Side-chain changes in a nanobody against a Bacteroides lipocalin family protein

The target was a lipocalin family protein from Bacteroides, and the sequence used may represent a single domain of it. Its binding site combined a largely hydrophobic stretch of β-strands with several charged residues and a neighbouring acidic loop.

Target sequence: MRTIISIILFCLCCSINAQTNTTSSNLLVGTWTFTDNESEKADDCFTKYRFVFQQDNKCSYWHDIGRISTGKSNYHRLIFEGLYDYQNIKKEIIIYINGDKDDILKIIIIKLSNDILIISDEAGNQMNLHKEQ

Starting nanobody (VHH) sequence: EVQLVESGGGVVQPGGSLRLSCAASGFYIYPYNMSWVRQAPGKGPEWVSSISSNEKTKLYADSVKGRFTISRDNSKNTLYLQMNSLRPEDTALYYCARDYRFSGRRFLEISSQGTLVTVSS

Structure prediction before any mutation:
Amino acid sequence: MRTIISIILFCLCCSINAQTNTTSSNLLVGTWTFTDNESEKADDCFTKYRFVFQQDNKCSYWHDIGRISTGKSNYHRLIFEGLYDYQNIKKEIIIYINGDKDDILKIIIIKLSNDILIISDEAGNQMNLHKEQ
Amino acid sequence: EVQLVESGGGVVQPGGSLRLSCAASGFYIYPYNMSWVRQAPGKGPEWVSSISSNEKTKLYADSVKGRFTISRDNSKNTLYLQMNSLRPEDTALYYCARDYRFSGRRFLEISSQGTLVTVSS
């Protein structure tokens, strides 16, 4: 009885912490993209910036590079991957690159909805992402 | 699979010049921002210079400004670094890299062995 209750309480504490992060990250889970085809690109080139946030707290950031004339990406480059912690109260995403607690990216959330994610770095540079299905 | 090959390194005296080349195969460089990175003996990697895919933005580390010039020739699929007024502290293994920026951070993808530059009298 008491041993079973202690195990359940440890699981509930982990579940409460995970549920808090899961509740905060349910909207964040998915693939988010922004396409840049004007800034410092060679002619007929675009870059689609792609964030992937998974339910298991894994994330990745990609550059999908292609030609405007075909509308197709020819190169798909993984830039970084890691673990993320969505701090809903602070409106921040903390990314541990390669799961390394000492290699941190902080992303500020300006807006998060079902289909729009507006993020900023600490210098105020913004990226307006749209959710892909 | 080897995608980037550097050449043009060697031994020069202080005040001398070298031109490094980085030839790409198996992919085209034209859509990428490109960088030179160097690693001196016993030191960590140091970013040297970057050039945007449209060639309009060229950036240099303070230690090389006015002495080094980055360029690219997309038709030859090649990146270049002209190094003038070389100093002993420029001695390093030089790599070219694809350059990705996010949140003020520079992510450098090195796919090569590098070319050695030695500056000594």

All structures were predicted, and each outcome came from comparing computed interfaces rather than from measurement. Residues are numbered sequentially along each chain, not by an antibody scheme.

At the start, all three of the binder's complementarity-determining loops (CDRs) met the target. CDR1 lay against target Cys45, Ile65 and Tyr75, and CDR2 met the loop from Glu40 to Ala42. CDR3 placed Tyr100, Phe102 and Phe107 on the strands, while its Arg105 and Glu109 formed salt bridges with target Asp103 and Arg77, respectively. Each design was made from, and compared with, the best one so far, called the parent.

Design 1. Phe102Met made predicted binding much weaker. In the parent, this CDR3 phenylalanine nestled among target Phe51, Tyr61, Phe80, Leu105, Ile107 and Met127. With methionine, the binder could not be placed reliably on the target. Methionine is also hydrophobic, but its flexible chain probably made a poor substitute for a flat, rigid ring in this pocket.

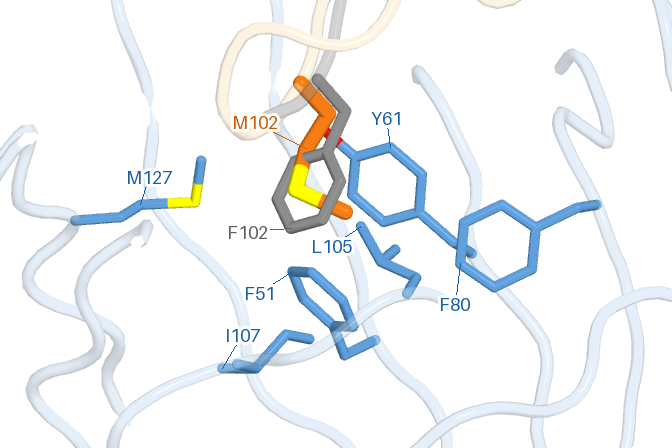
Phe102Met is shown with the old side chain in gray, the new one in orange, and target Phe51, Tyr61, Phe80, Leu105, Ile107 and Met127 in blue. In every panel, a dashed line is a polar contact in that particular model; the description keeps to bonds found in a majority of the models.

Design 2. With Phe102Trp, predicted binding was again much weaker. Tryptophan offered the same pocket an aromatic side chain, yet no dependable complex emerged. Aromatic character alone was not enough, and the double ring may have been too large for the space.

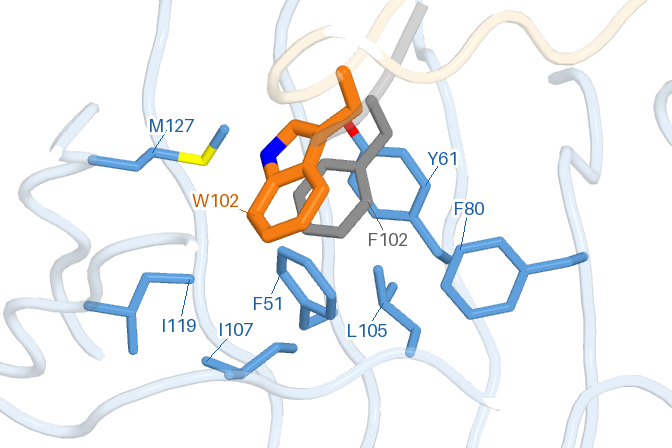
Phe102Trp is shown among target Phe51, Tyr61, Phe80, Leu105, Ile107, Ile119 and Met127.

Design 3. Asn54Arg, in CDR2, greatly weakened predicted binding. The asparagine had rested against target Glu40 and Lys41, whereas the arginine left the binder's position uncertain. A positive charge might seem suited to an acidic loop, but the long side chain may have fitted badly or been repelled by Lys41.

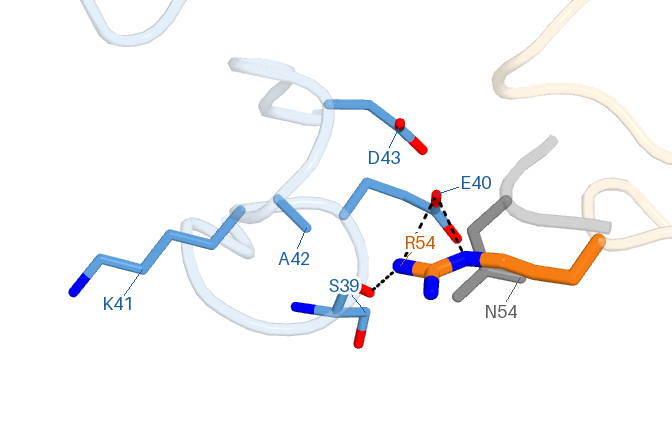
Asn54Arg is shown beside the target loop from Ser39 to Asp43.

Design 4. The CDR1 change Tyr32Trp gave much weaker predicted binding. The parent's tyrosine touched target Ile65, Tyr75 and Arg77, and the variant had no trustworthy arrangement from which to read new contacts. The wider ring possibly could not sit as tyrosine did against these strand residues.

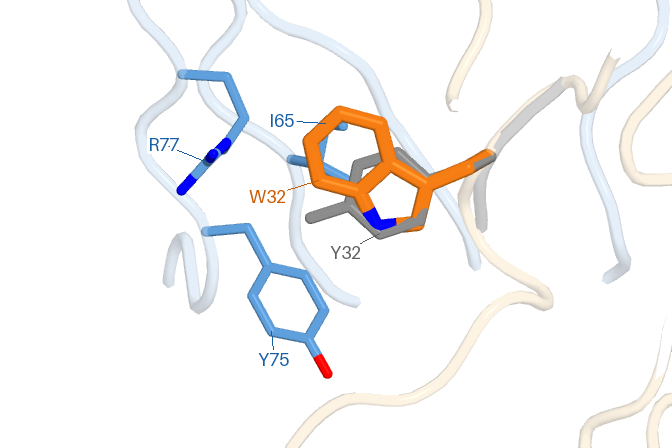
Tyr32Trp is shown laid onto the parent's pose, with target Ile65, Tyr75 and Arg77.

Design 5. Tyr32Ile also left predicted binding far weaker. Replacing the ring that lay against target Ile65, Tyr75 and Arg77 with a shorter, branched side chain produced no convincing complex. Since both a larger and a smaller hydrophobic residue fared badly, shape or the tyrosine hydroxyl probably mattered here.

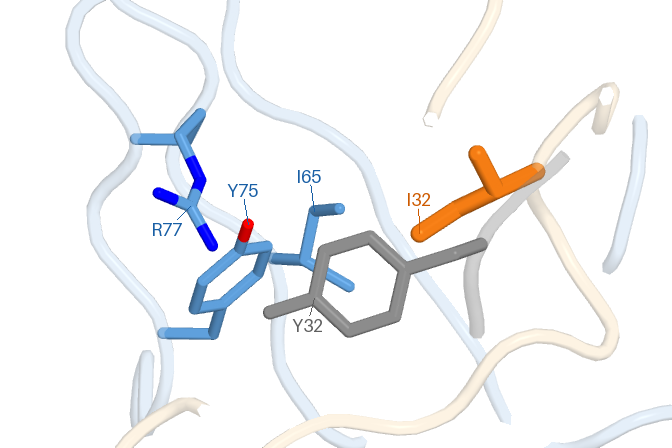
Tyr32Ile is shown next to target Ile65, Tyr75 and Arg77.

Design 6. Tyr30Trp, in CDR1, made predicted binding stronger. Tyrosine had touched target Cys45 and formed a hydrogen bond with Arg67. Tryptophan gave up that bond but lay against Ala42, Cys45 and Arg67, so its broader face may have compensated by covering both loop and strand. This design became the parent.

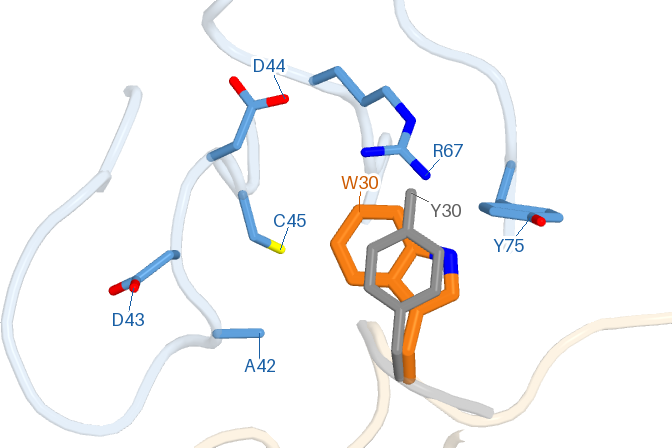
Tyr30Trp is shown with target Ala42, Asp43, Asp44, Cys45, Arg67 and Tyr75.

Design 7. After Leu108Ile, predicted binding was much weaker. This CDR3 leucine had no persistent contact with the target, yet its isomer left the binder without a credible placement. The contacts did not explain the result, although branching closer to the backbone might have disturbed the shape of CDR3.

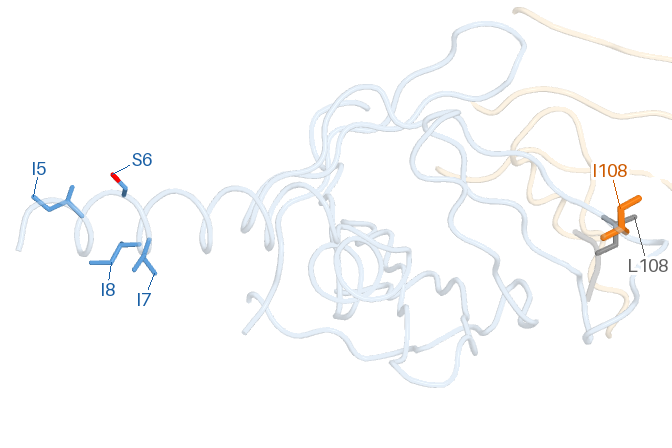
Leu108Ile is shown with target Ile5, Ser6, Ile7 and Ile8.

Design 8. Tyr28Pro strengthened predicted binding. In the parent, this CDR1 tyrosine only grazed target Tyr75, whereas proline settled against it. Proline rings often pair well with aromatic faces, and the restricted backbone may also have steadied the loop. The change was carried forward alongside Trp30.

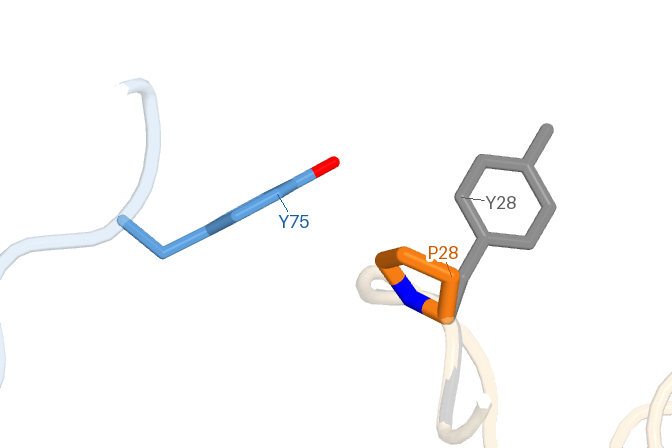
Tyr28Pro is shown beside target Tyr75.

Design 9. Trp30Tyr, which restored the starting residue, gave weaker predicted binding. Tryptophan had reached target Ala42, Cys45 and Arg67, while tyrosine kept only Cys45 and did not recover its earlier hydrogen bond. The broader ring appeared to be useful in this parent, and it stayed.

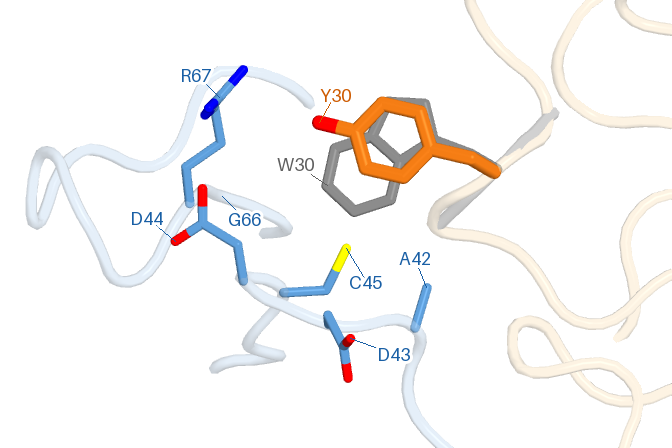
Trp30Tyr is shown with target Ala42 to Cys45, Gly66 and Arg67.

Design 10. Tyr32Ile, now tried with Pro28 and Trp30 present, weakened predicted binding. The parent's tyrosine leaned on target Ile65, but the variant sat differently on the target, with isoleucine against Tyr61 and Ile79. These new hydrophobic contacts therefore belonged to another arrangement of the complex and could not be read as additions to the existing interface.

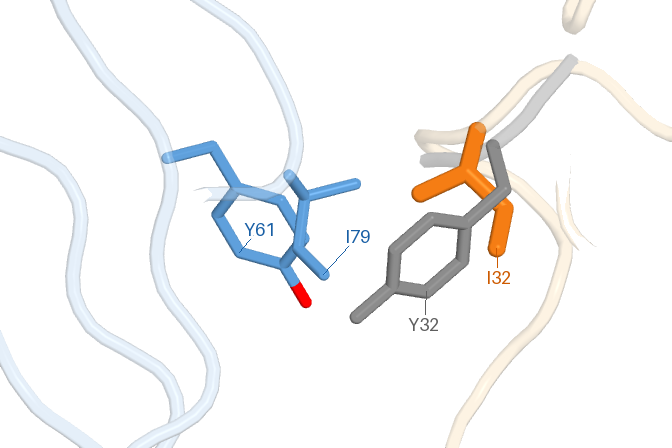
Tyr32Ile is shown with target Tyr61 and Ile79, the parent binder being laid onto the new pose.

Design 11. With Ser53Met in CDR2, predicted binding became far weaker. Serine had made hydrogen bonds to the backbone of target Glu40 and Ala42, and the methionine variant could not be positioned with any certainty. A small hydroxyl-bearing residue can approach a backbone closely, so the added bulk and the missing hydroxyl were both plausible causes.

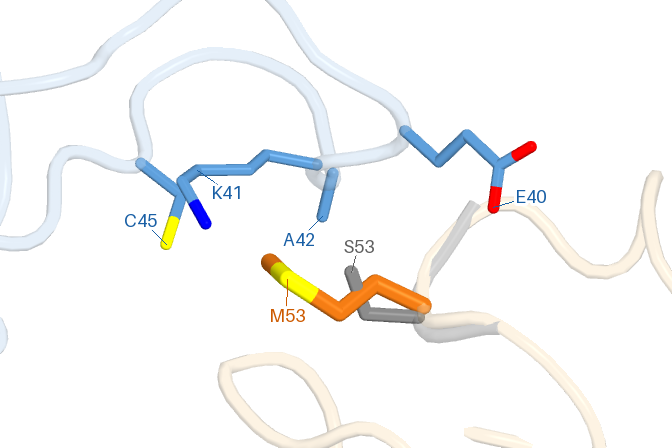
Ser53Met is shown laid onto the parent's pose, with target Glu40, Lys41, Ala42 and Cys45.

Design 12. Phe102Val led to much weaker predicted binding. The parent's ring occupied the hydrophobic pocket around target Phe51, Tyr61 and Phe80, whereas valine yielded no reliable complex. It was probably too short to fill that space, which, together with the methionine and tryptophan results, suggested a close requirement for shape.

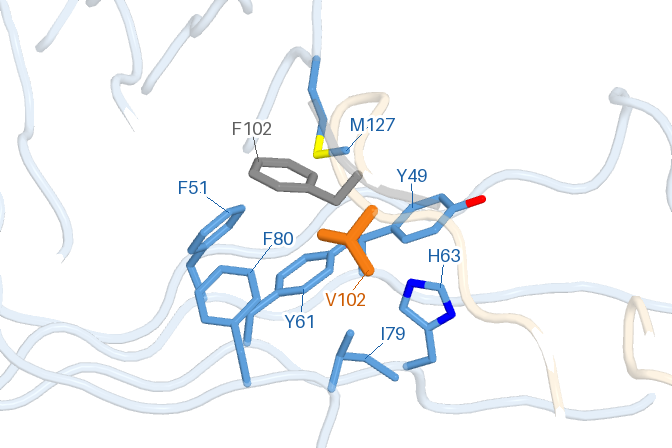
Phe102Val is shown laid onto the parent's pose, with target Tyr49, Phe51, Tyr61, His63, Ile79, Phe80 and Met127.

Design 13. Arg105Pro sharply weakened predicted binding. This CDR3 arginine had paired with target Asp103 and rested on target Leu105, and with proline the binding arrangement was unresolved. Proline removed the charge and the long side chain while also constraining the backbone, and any of these could have been responsible.

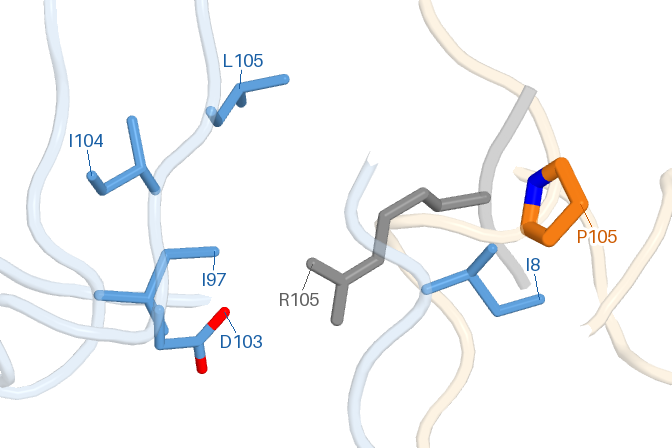
Arg105Pro is shown with target Ile8, Ile97, Asp103, Ile104 and Leu105.

Design 14. Ser103Leu, in CDR3, produced stronger predicted binding. Serine had only brushed target Leu105, Lys106 and Asp121, while leucine fitted against Ser120, Asp121, Asn125, Gln126 and Met127. Its neighbours in the binder gained contacts too: Phe102 reached target Ile119, and the backbone of Gly104 formed a hydrogen bond with target Asp121. The larger nonpolar side chain probably covered unused strand surface and helped seat the loop. Leu103 joined Pro28 and Trp30 in the parent.

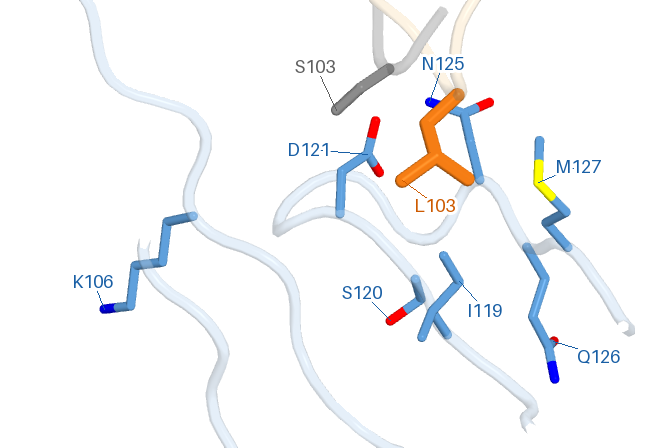
Ser103Leu is shown with target Lys106, Ile119 to Asp121, and Asn125 to Met127.

Design 15. Trp30Tyr, repeated with Leu103 present, left predicted binding essentially unchanged. As in design 9, tyrosine kept the contact with target Cys45 and lost those with Ala42 and Arg67, so the local contacts did not explain the different outcome. A better-seated CDR3 may have made the larger ring less important. The parent retained Trp30.

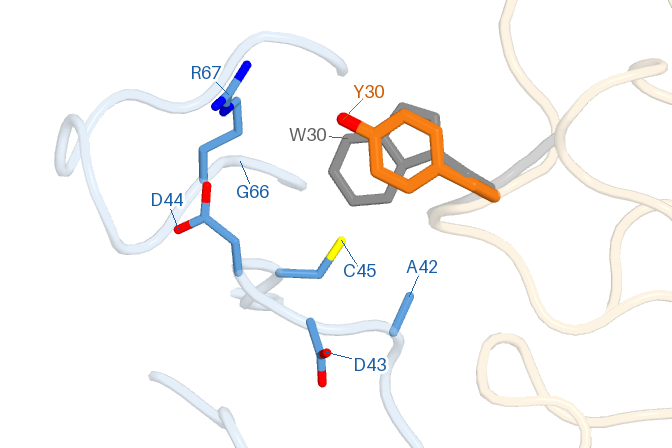
Trp30Tyr is shown beside target Ala42, Asp43, Asp44, Cys45, Gly66 and Arg67.

Design 16. Asn54Gln made predicted binding much weaker. Asparagine had lain against target Glu40 and Lys41, with a hydrogen bond between its backbone and that of Glu40, whereas glutamine touched Asp43 instead. Binder Ser52 also lost its contact with Glu40, Ser53 its hydrogen bond to the Glu40 backbone, and Trp30 its contact with target Ala42. One extra methylene group seemed enough to upset the fit along this loop, consistent with the result for the longer arginine.

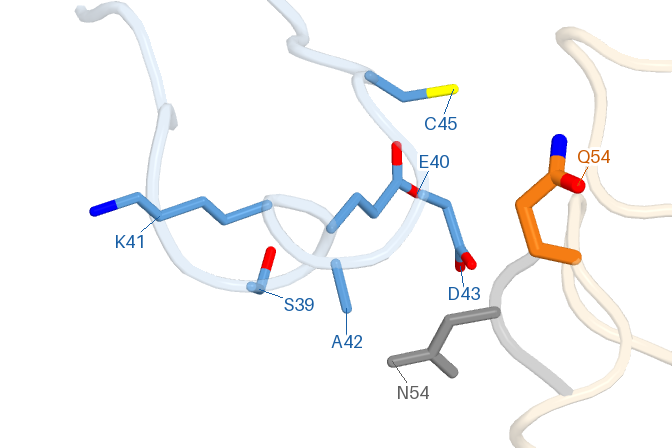
Asn54Gln is shown with target Ser39 to Asp43 and Cys45.

Design 17. With Phe102Asp, predicted binding was far weaker. The phenylalanine's pocket now included target Ile119, and aspartate, like every other replacement here, gave no well-defined complex. Burying a short, charged side chain among hydrophobic residues would be expected to leave empty space and strip the charge of its water.

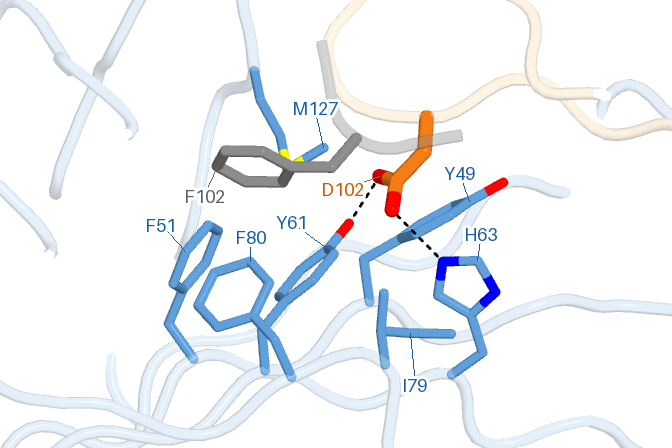
Phe102Asp is shown among target Tyr49, Phe51, Tyr61, His63, Ile79, Phe80 and Met127.

Design 18. Tyr32Glu resulted in much weaker predicted binding. Tyrosine had contacted target Ile65 and Arg77, and glutamate replaced those contacts with a salt bridge to Arg77. However, binder Glu109 lost its own bridge to that arginine, and the like-charged binder Arg98 came up against it. Binder Ser52 and Thr57 also stopped resting on target Glu40. The new ion pair appeared to displace an existing one while costing contacts elsewhere.

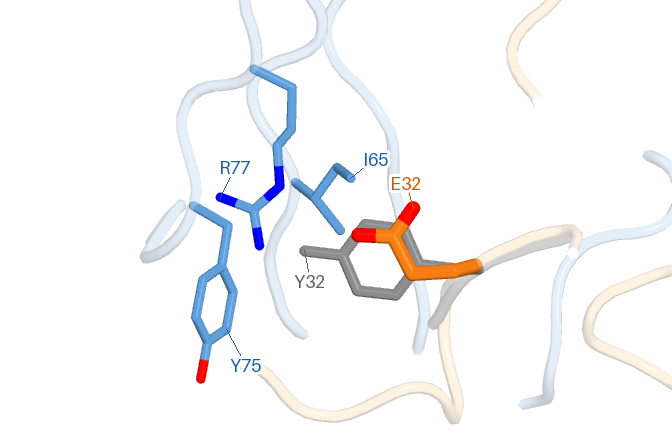
Tyr32Glu is shown with target Ile65, Tyr75 and Arg77.

The best design overall was design 14, carrying Tyr28Pro + Tyr30Trp + Ser103Leu. Its predicted binding was much stronger than that of the starting nanobody, and its interface was modelled with confidence.

Final sequence: EVQLVESGGGVVQPGGSLRLSCAASGFPIWPYNMSWVRQAPGKGPEWVSSISSNEKTKLYADSVKGRFTISRDNSKNTLYLQMNSLRPEDTALYYCARDYRFLGRRFLEISSQGTLVTVSS

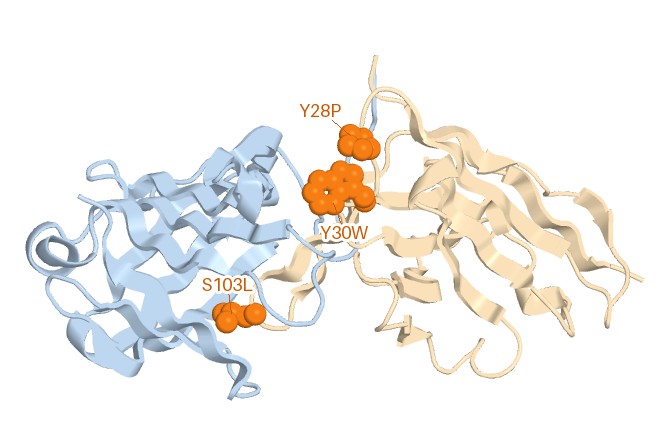
The whole final complex is shown with the target in pale blue, the binder in pale orange, and the side chains of Pro28, Trp30 and Leu103 as orange spheres.

Against this target, the predictions favoured a CDR3 with phenylalanine at binder position 102 in the hydrophobic pocket, leucine at 103 on the adjoining strands, and arginine at 105 opposite target Asp103. Binder Tyr100, Phe107 and Glu109 also made contacts, but were never varied. In CDR2, the short polar residues Ser53 and Asn54 were preferred against the target's Glu40 loop. In CDR1, the predictions favoured proline at 28 against target Tyr75 and tyrosine at 32 against Ile65 and Arg77. Tryptophan was preferred at 30, although tyrosine did about as well once Leu103 was present.

The changes to avoid, by the same predictions, were longer side chains at binder positions 53 and 54, proline at 105, and larger, smaller, more flexible or charged substitutes for the rings at 32 and 102. Leu108 was also best left alone, even though it had no lasting contact with the target.